User: What is the target?

Advisor: It is an ArsC family transcriptional regulator from Eubacteriales, possibly just one domain of the protein.

User: The binder is a 71-residue minibinder.

Target sequence: MNIMIYQYKKNFEVQKAQRFLKERRIAFQVVDMKKHQLGMKELELFAYKGGIKSLIDSSNPKVKEHPISYTSDGDRILSYLSENPEFLKTPIIRMGRRIIIGFDEETLTEWISKKEESK

Starting binder sequence: DLEEFDDDFLNELEYNSEILYTVVKILGYDLETILRAFMRKYGFPETPEDIEDVREILEEMLEEAEEEAQQ

Folding the sequences together gives this model.
């Protein structure tokens, strides 16, 4: 099981996700988006189920001041997110092609449970 | 008389670093008490590692608020 947690800075939601996996002794890698710029293909994968706007942290004051807040062109939004990783909702939890935007304990529990059953 | 450390107040502190700064640095409330309230809210065990992780989150929020106050 190869789980990756993408983060920009540590916050309580990121801490919840890491703690959840640590308690269950599940290995994960942290991807620091201050050091690793997300490419367009990664962002498209992240947006696959929820759509591009589901990736935007609208609670971030800098998002409200940025053109991203009034842009409807998806490719332009993705470019803004690649250039400004602080605009992304975090954590982003990835296992292969499976993505969770934010911390979703129920979905993450399902990932762990299916691994145990399938071996 | 401040009502202390219920979840609504903790949410205010979490999303308004200026308020956190005021409570800790101006009003002199104990950061350790606030830290433990957040750990209780989120269900974090009080291990040394988790305590330090929460402290780092709160201290970054205080630094951010302090920088804005000095503009």
């Amino acid at each position: 099981m190869n789980i990756m947690i993408y983060q920009y800075k540590k916050n309580f939601e990121v801490q919840k996700a890491q703690r959840f996996l640590k308690e269950r002794r599940i290995a994960f890698q942290v991807v620091d988006m201050k050091k690793h710029q997300l490419g367009m293909k990664e962002l498209e994968l992240f947006a696959y189920k929820g759509g591009i706007k589901s990736l935007i942290d609208s609670s971030n004051p800098k998002v409200k001041e940025h053109p991203i807040s009034y842009t409807s062109d998806g490719d332009r939004i993705l470019s803004y997110l690649s250039e400004n990783p602080e605009f992304l909702k975090t954590p982003i939890i990835r296992m292969g092609r499976r993505i969770i935007i934010g911390f979703d304990e129920e979905t993450l529990t399902e990932w762990i449970s299916k691994k145990e059953e399938s071996k | 008389d401040l009502e202390e450390f219920d979840d609504d107040f903790l949410n205010e502190l979490e999303y308004n670093s200026e308020i956190l700064y005021t409570v800790v640095k101006i009003l002199g409330y104990d950061l350790e008490t606030i830290l433990r309230a957040f750990m209780r809210k989120y269900g974090f065990p009080e291990t040394p590692e988790d305590i330090e992780d929460v402290r780092e989150i709160l201290e970054e929020m205080l630094e951010e608020a302090e920088e804005e106050a000095q503009q």

Where is the site?

Advisor: It centres on the target's stretch from Lys9 to Glu23, where a loop runs into a helix. Phe12 offers an aromatic ring amid polar and positively charged neighbours, including Lys10, Gln15, Lys16 and Arg19. All structures and binding effects here are computed, not measured.

User: Each round edits the parent sequence, the best binder so far. Characterise the binding outcome of I57Y/L58F.

Advisor: Predicted binding is greatly impaired. In the binder's fourth helix, Ile57 packs against the target's Lys10, Asn11 and Phe12, and Leu58 against Phe12. The variant has no reliable pose, perhaps because two aromatic rings overfill that space.

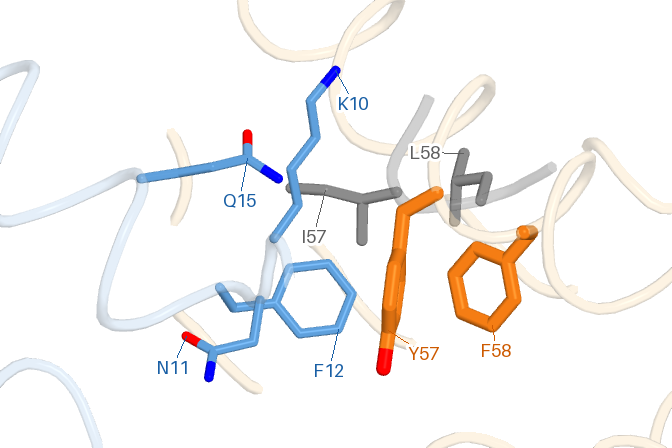
I57Y/L58F near target Lys10, Asn11, Phe12 and Gln15, with old side chains gray, new ones orange and target residues blue. Dashes in these pictures mark polar contacts in a single prediction; the text goes by what most predictions agree on, which may be fewer bonds.

User: Judge the F44Y/P45W variant: does binding drop?

Advisor: Yes, it is predicted to drop sharply. In the loop before the binder's fourth helix, Phe44 rests on target Gln15 and Lys16, and Pro45 on Arg19. No dependable pose remains. The added bulk or the loss of proline's rigidity could be responsible.

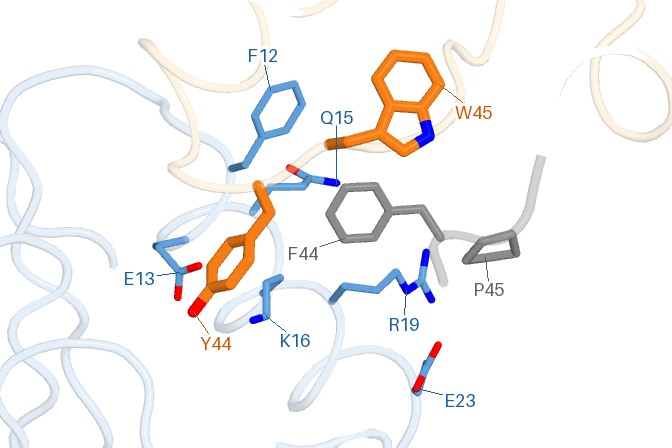
F44Y/P45W laid onto the parent's pose, near target Gln15, Lys16 and Arg19.

User: Does F44L/E64N do anything to binding at all?

Advisor: Yes, it weakens predicted binding. Leu44 keeps target Gln15 but loses Lys16, and neutral Asn64, in the fourth helix, gives up glutamate's salt bridge to target Lys9. Binder Glu49 gains a bridge to target Arg19 while Asp50 stops packing there. Either edit could carry the cost.

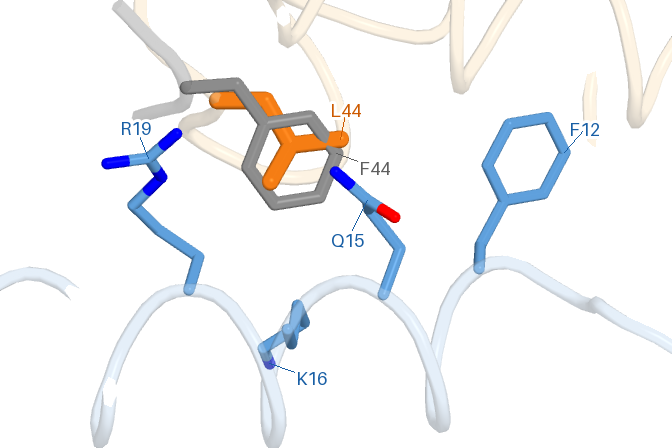
F44L beside target Phe12, Gln15, Lys16 and Arg19.

User: What is the outcome of Y42M/D53Q?

Advisor: Modelled binding is impaired. Met42, in the third helix, touches target Phe12 and Lys16 just as tyrosine does. In the fourth helix, Gln53 trades aspartate's salt bridge to target Lys10 for a hydrogen bond, and touches Gln15 without hydrogen bonding to it. Losing the charge may matter, but so may losing the ring.

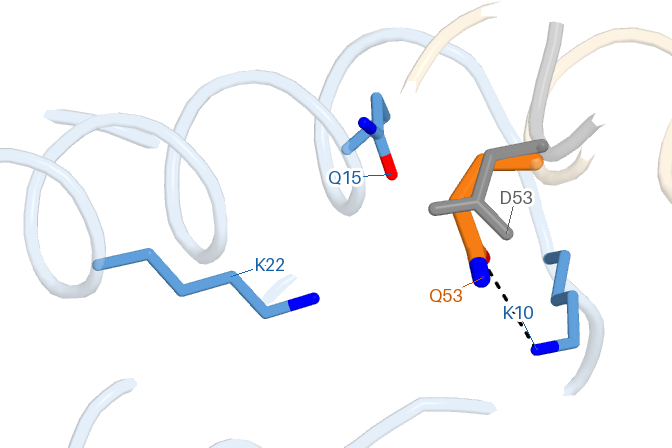
D53Q beside target Lys10, Gln15 and Lys22.

User: Does binding drop with Y42W/T47W?

Advisor: Yes, it is expected to drop. Binder Tyr42 lies against target Phe12 and Lys16, while Thr47, in the loop, has no lasting target contact. With both tryptophans the placement becomes uncertain, so crowding is only a guess.

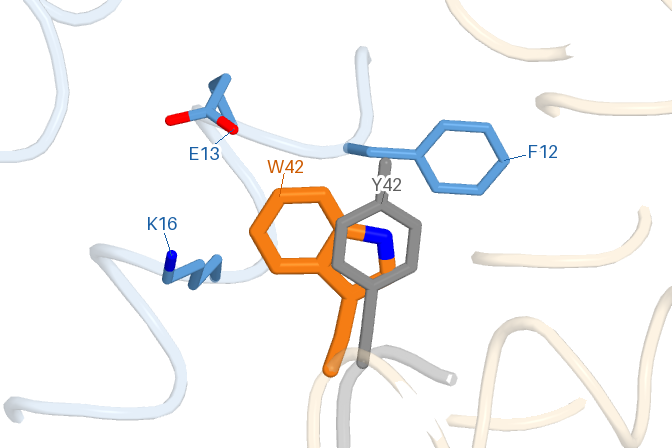
Y42W beside target Phe12, Glu13 and Lys16.

User: Does E14M do anything to binding?

Advisor: Yes, it weakens it in the predictions. Glu14, in the binder's first helix, leans on target Phe12. Methionine might seem a natural partner for that ring, yet no convincing pose emerges, and the contacts don't explain why.

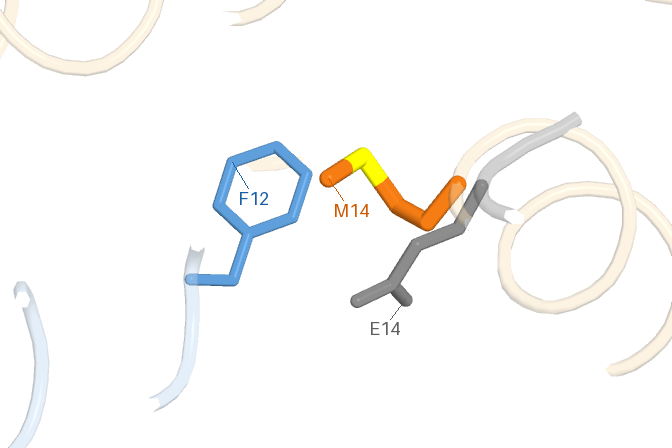
E14M laid onto the parent's pose, near target Phe12.

User: Characterise the outcome of Y42D/D53Q.

Advisor: Computed binding is severely impaired, with no trustworthy pose. Y42M/D53Q shares the glutamine and fares less badly, which points to binder position 42. A short, charged aspartate probably cannot cover target Phe12 as tyrosine or methionine can.

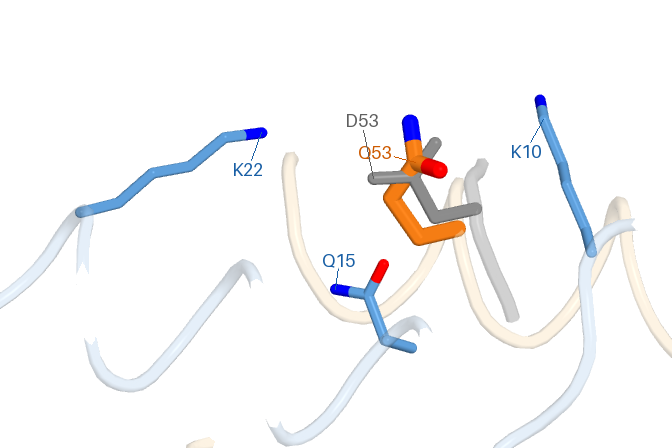
D53Q near target Lys10, Gln15 and Lys22.

User: Judge I57Y/L58M: does binding drop?

Advisor: Yes, the prediction has it falling. Methionine is more flexible than the binder's Leu58, but paired with Tyr57 it still yields no clear arrangement around target Phe12.

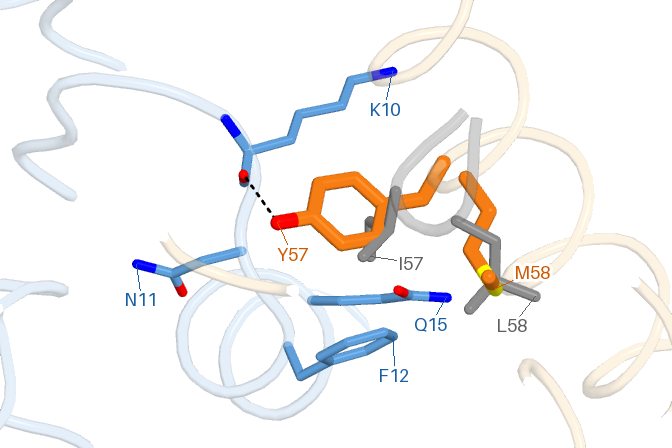
I57Y/L58M near target Lys10, Asn11, Phe12 and Gln15.

User: Does G43P affect binding at all?

Advisor: Yes, it greatly weakens predicted binding, and the pose becomes unreliable. Binder Gly43 makes no steady target contact, but it starts the loop between Tyr42 and Phe44. Glycine allows backbone angles that proline forbids, so the edit may displace both aromatic neighbours.

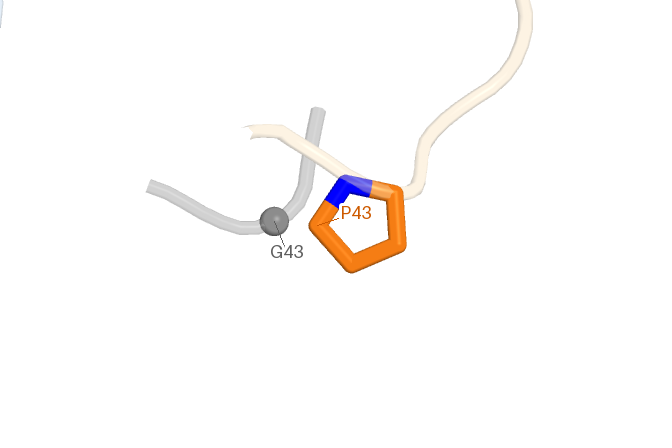
G43P, with no target residue close enough to be drawn.

User: What is the outcome of I57Y alone?

Advisor: Predicted binding is badly impaired. Tyrosine by itself is enough to unsettle the pose, suggesting it is too large for isoleucine's place against target Lys10, Asn11 and Phe12. Why the loss is milder alongside L58M is unclear.

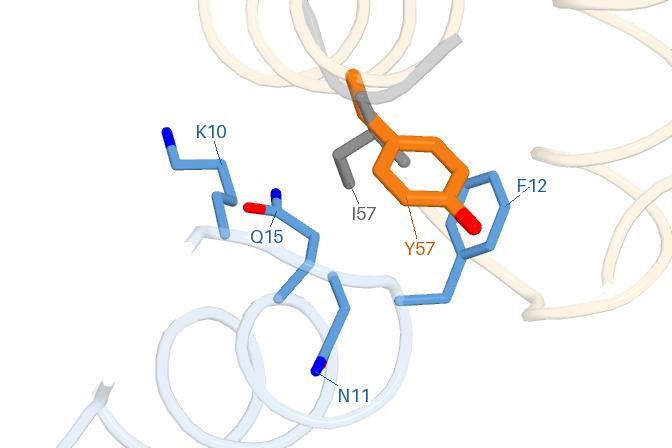
I57Y laid onto the parent's pose, near target Lys10, Asn11, Phe12 and Gln15.

User: Does binding drop with F44D?

Advisor: Yes, modelled binding drops, and no firm pose is found. Aspartate could in principle pair with target Lys16, but it probably cannot replace the broad surface that binder Phe44 lays against Gln15 and Lys16.

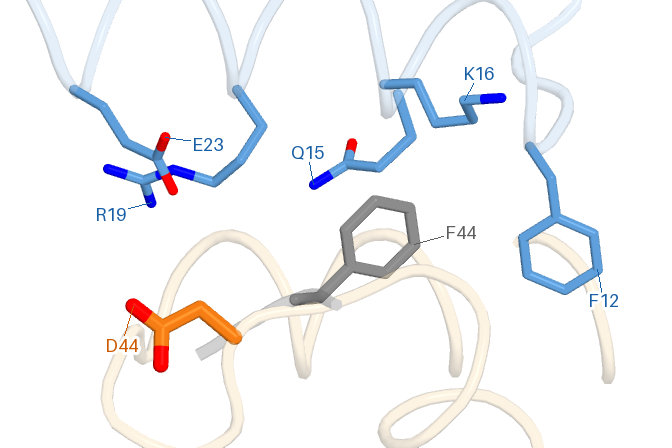
F44D laid onto the parent's pose, near target Gln15, Lys16 and Arg19.

User: Does F44K/D53H do anything to binding?

Advisor: Yes, it is predicted to weaken it greatly. The binder gains a positive charge near target Lys16 and loses the acid that pairs with Lys10. Both changes plausibly suit this basic surface poorly, though without a credible pose neither can be singled out.

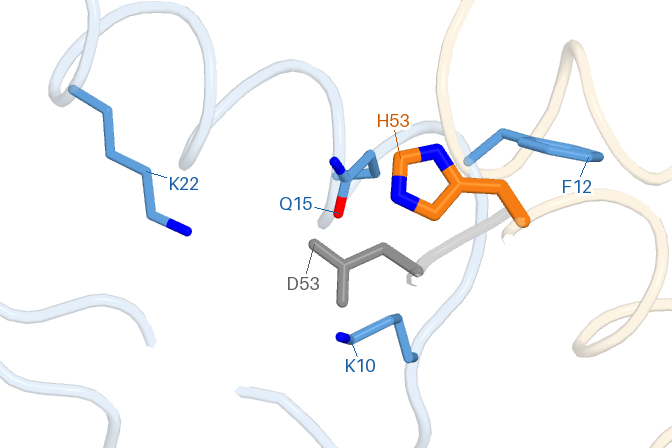
D53H laid onto the parent's pose, near target Lys10, Phe12, Gln15 and Lys22.

User: Characterise the outcome of S17P/I57V.

Advisor: Predicted binding is greatly improved, and this becomes the parent sequence. Val57, though smaller than isoleucine, keeps target Lys10, Asn11 and Phe12 and adds Gln15. Position 17, in the binder's second helix, has no steady target contact as serine or proline.

The pose shifts, and binder Tyr15 now hydrogen bonds to target Asp57 and lies against Ser59 and Asn60. In exchange, binder Tyr42, Phe44 and Pro45 stop packing on target Lys16, Gln15 and Arg19, respectively. Valine may permit a closer fit, or proline may reshape the binder; the two are not separated.

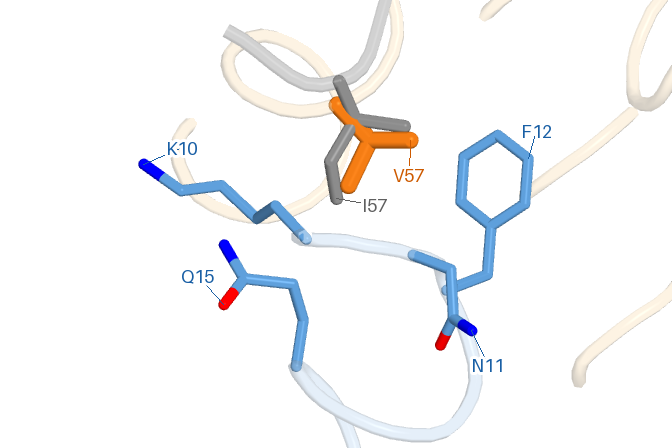
I57V beside target Lys10, Asn11, Phe12 and Gln15.

User: Judge E14P: does binding drop?

Advisor: Yes, computed binding drops steeply. Binder Glu14's contact with target Phe12 gives way to an uncertain pose. Proline may distort the first helix beside Tyr15, although the earlier loss with methionine suggests glutamate itself also contributes something.

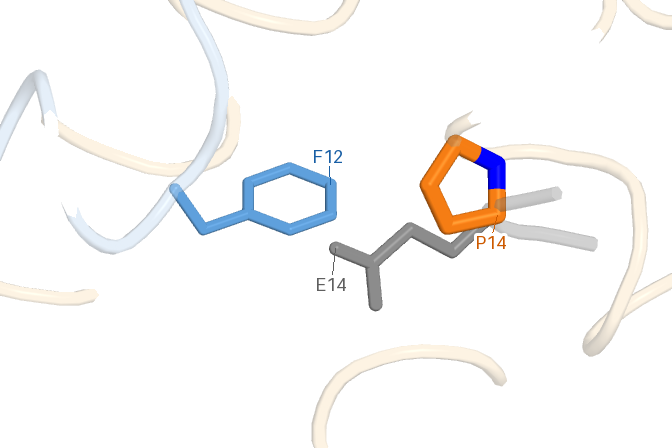
E14P near target Phe12.

User: Does V54A do anything to binding?

Advisor: Yes, it strengthens predicted binding, and the edit joins the parent sequence. Ala54, in the fourth helix, still touches target Phe12. Binder Met61 now reaches that ring as Leu58 leaves it, and binder Asn11 gains a hydrogen bond to the backbone of target Ser59. The smaller side chain may let Phe12 settle more comfortably.

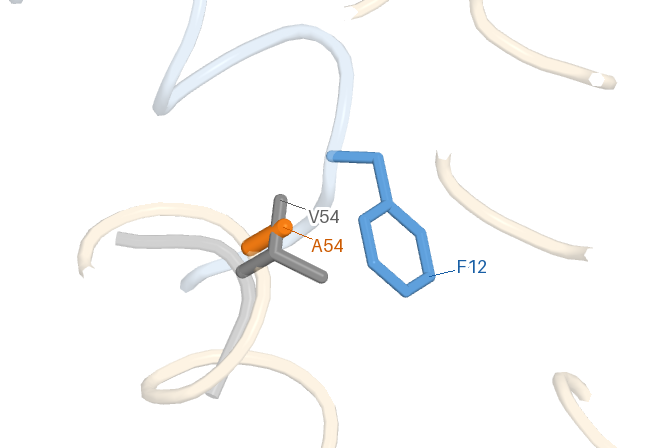
V54A beside target Phe12.

User: What is the outcome of D53Q/A54I?

Advisor: Expected binding is heavily impaired. By now binder Asp53 forms a salt bridge with target Arg19 and a backbone hydrogen bond with Gln15. Gln53 only grazes Gln15, and binder Glu56 loses its hydrogen bond to that residue. Ile54 still meets target Phe12, but its bulk may push the helix away. New contacts from binder Phe44, Pro45 and Asp50 to target Arg19 do not compensate.

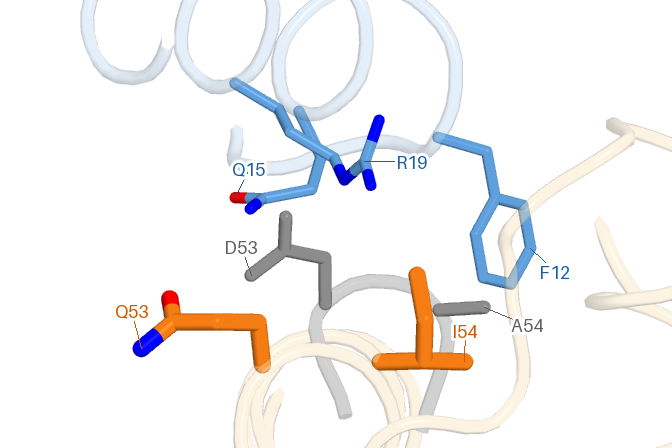
D53Q/A54I beside target Phe12, Gln15 and Arg19.

User: Does binding drop with D53Q/M61Q?

Advisor: Yes, it falls a long way in the predictions. Gln53 hydrogen bonds to target Gln15 and touches Arg19, but cannot form a salt bridge. Gln61, in the fourth helix, leaves target Phe12 for a hydrogen bond to Lys10's backbone. Binder Glu14 also loses Phe12, and Glu56 its bridge to Lys10. Hydrogen bonds seem a poor trade for charge pairing and nonpolar cover.

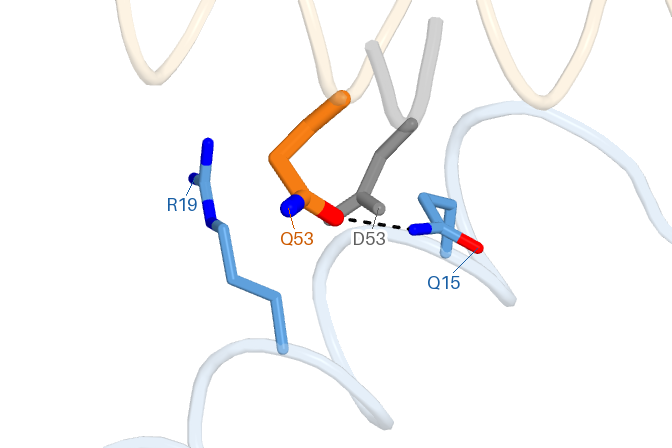
D53Q beside target Gln15 and Arg19.

User: Does A54R affect binding at all?

Advisor: Yes, it weakens modelled binding greatly. Arg54 still touches target Phe12, but binder Glu14 loses that ring, and Tyr42 and Phe44 lose contacts with target Lys16. Binder Glu12 and Tyr15 gain packing on target Pro61 and Asp57, to no avail. A long, charged side chain probably crowds a spot that suits alanine.

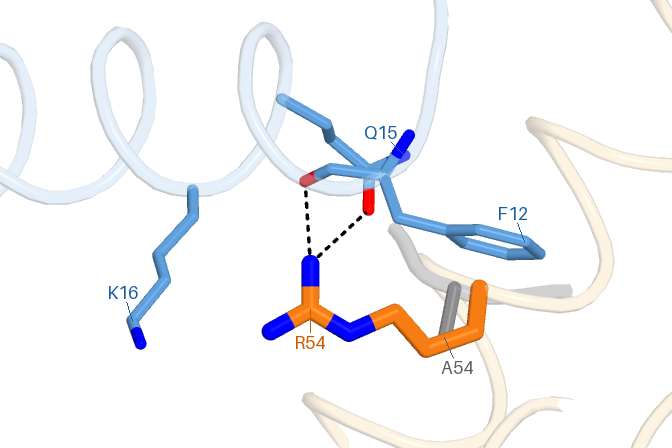
A54R beside target Phe12, Gln15 and Lys16.

User: Which design is best overall?

Advisor: The one carrying S17P/V54A/I57V. It has a confidently modelled interface and is predicted to bind far better than the start.

Final binder sequence: DLEEFDDDFLNELEYNPEILYTVVKILGYDLETILRAFMRKYGFPETPEDIEDAREVLEEMLEEAEEEAQQ

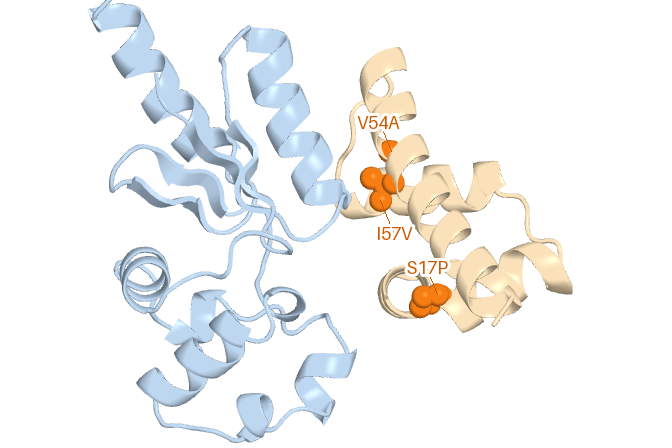
The whole final complex, target pale blue and binder pale orange, with side chains that differ from the start as orange spheres.

User: What does this target want from a binder?

Advisor: The predictions favor a snug, mostly nonpolar pocket for target Phe12, lined by binder Glu14, Phe38, Tyr42, Phe44, Ala54, Val57 and Met61. They favor aromatic rings at 42 and 44, alanine at 54 and a compact aliphatic residue at 57, though valine's benefit is only seen together with Pro17.

Around the pocket, they favor acids facing the target's positive charges: binder Asp53 with Arg19, Glu56 and Glu60 with Lys10, and Glu64 with Lys9. This evidence is less direct, since 53 and 64 change only in paired edits and 56 and 60 never change. Acid is not suitable everywhere, as binder Asp50 sits near the like charge of target Glu23. Binder Asn11 and Tyr15 extend the interface to the target's patch from Asp57 to Pro61.

The predictions argue against bulk at binder positions 54 and 57, charge at 42 or 44, removing the acid at 53, replacing Glu14 with methionine or proline, and putting proline in place of Gly43.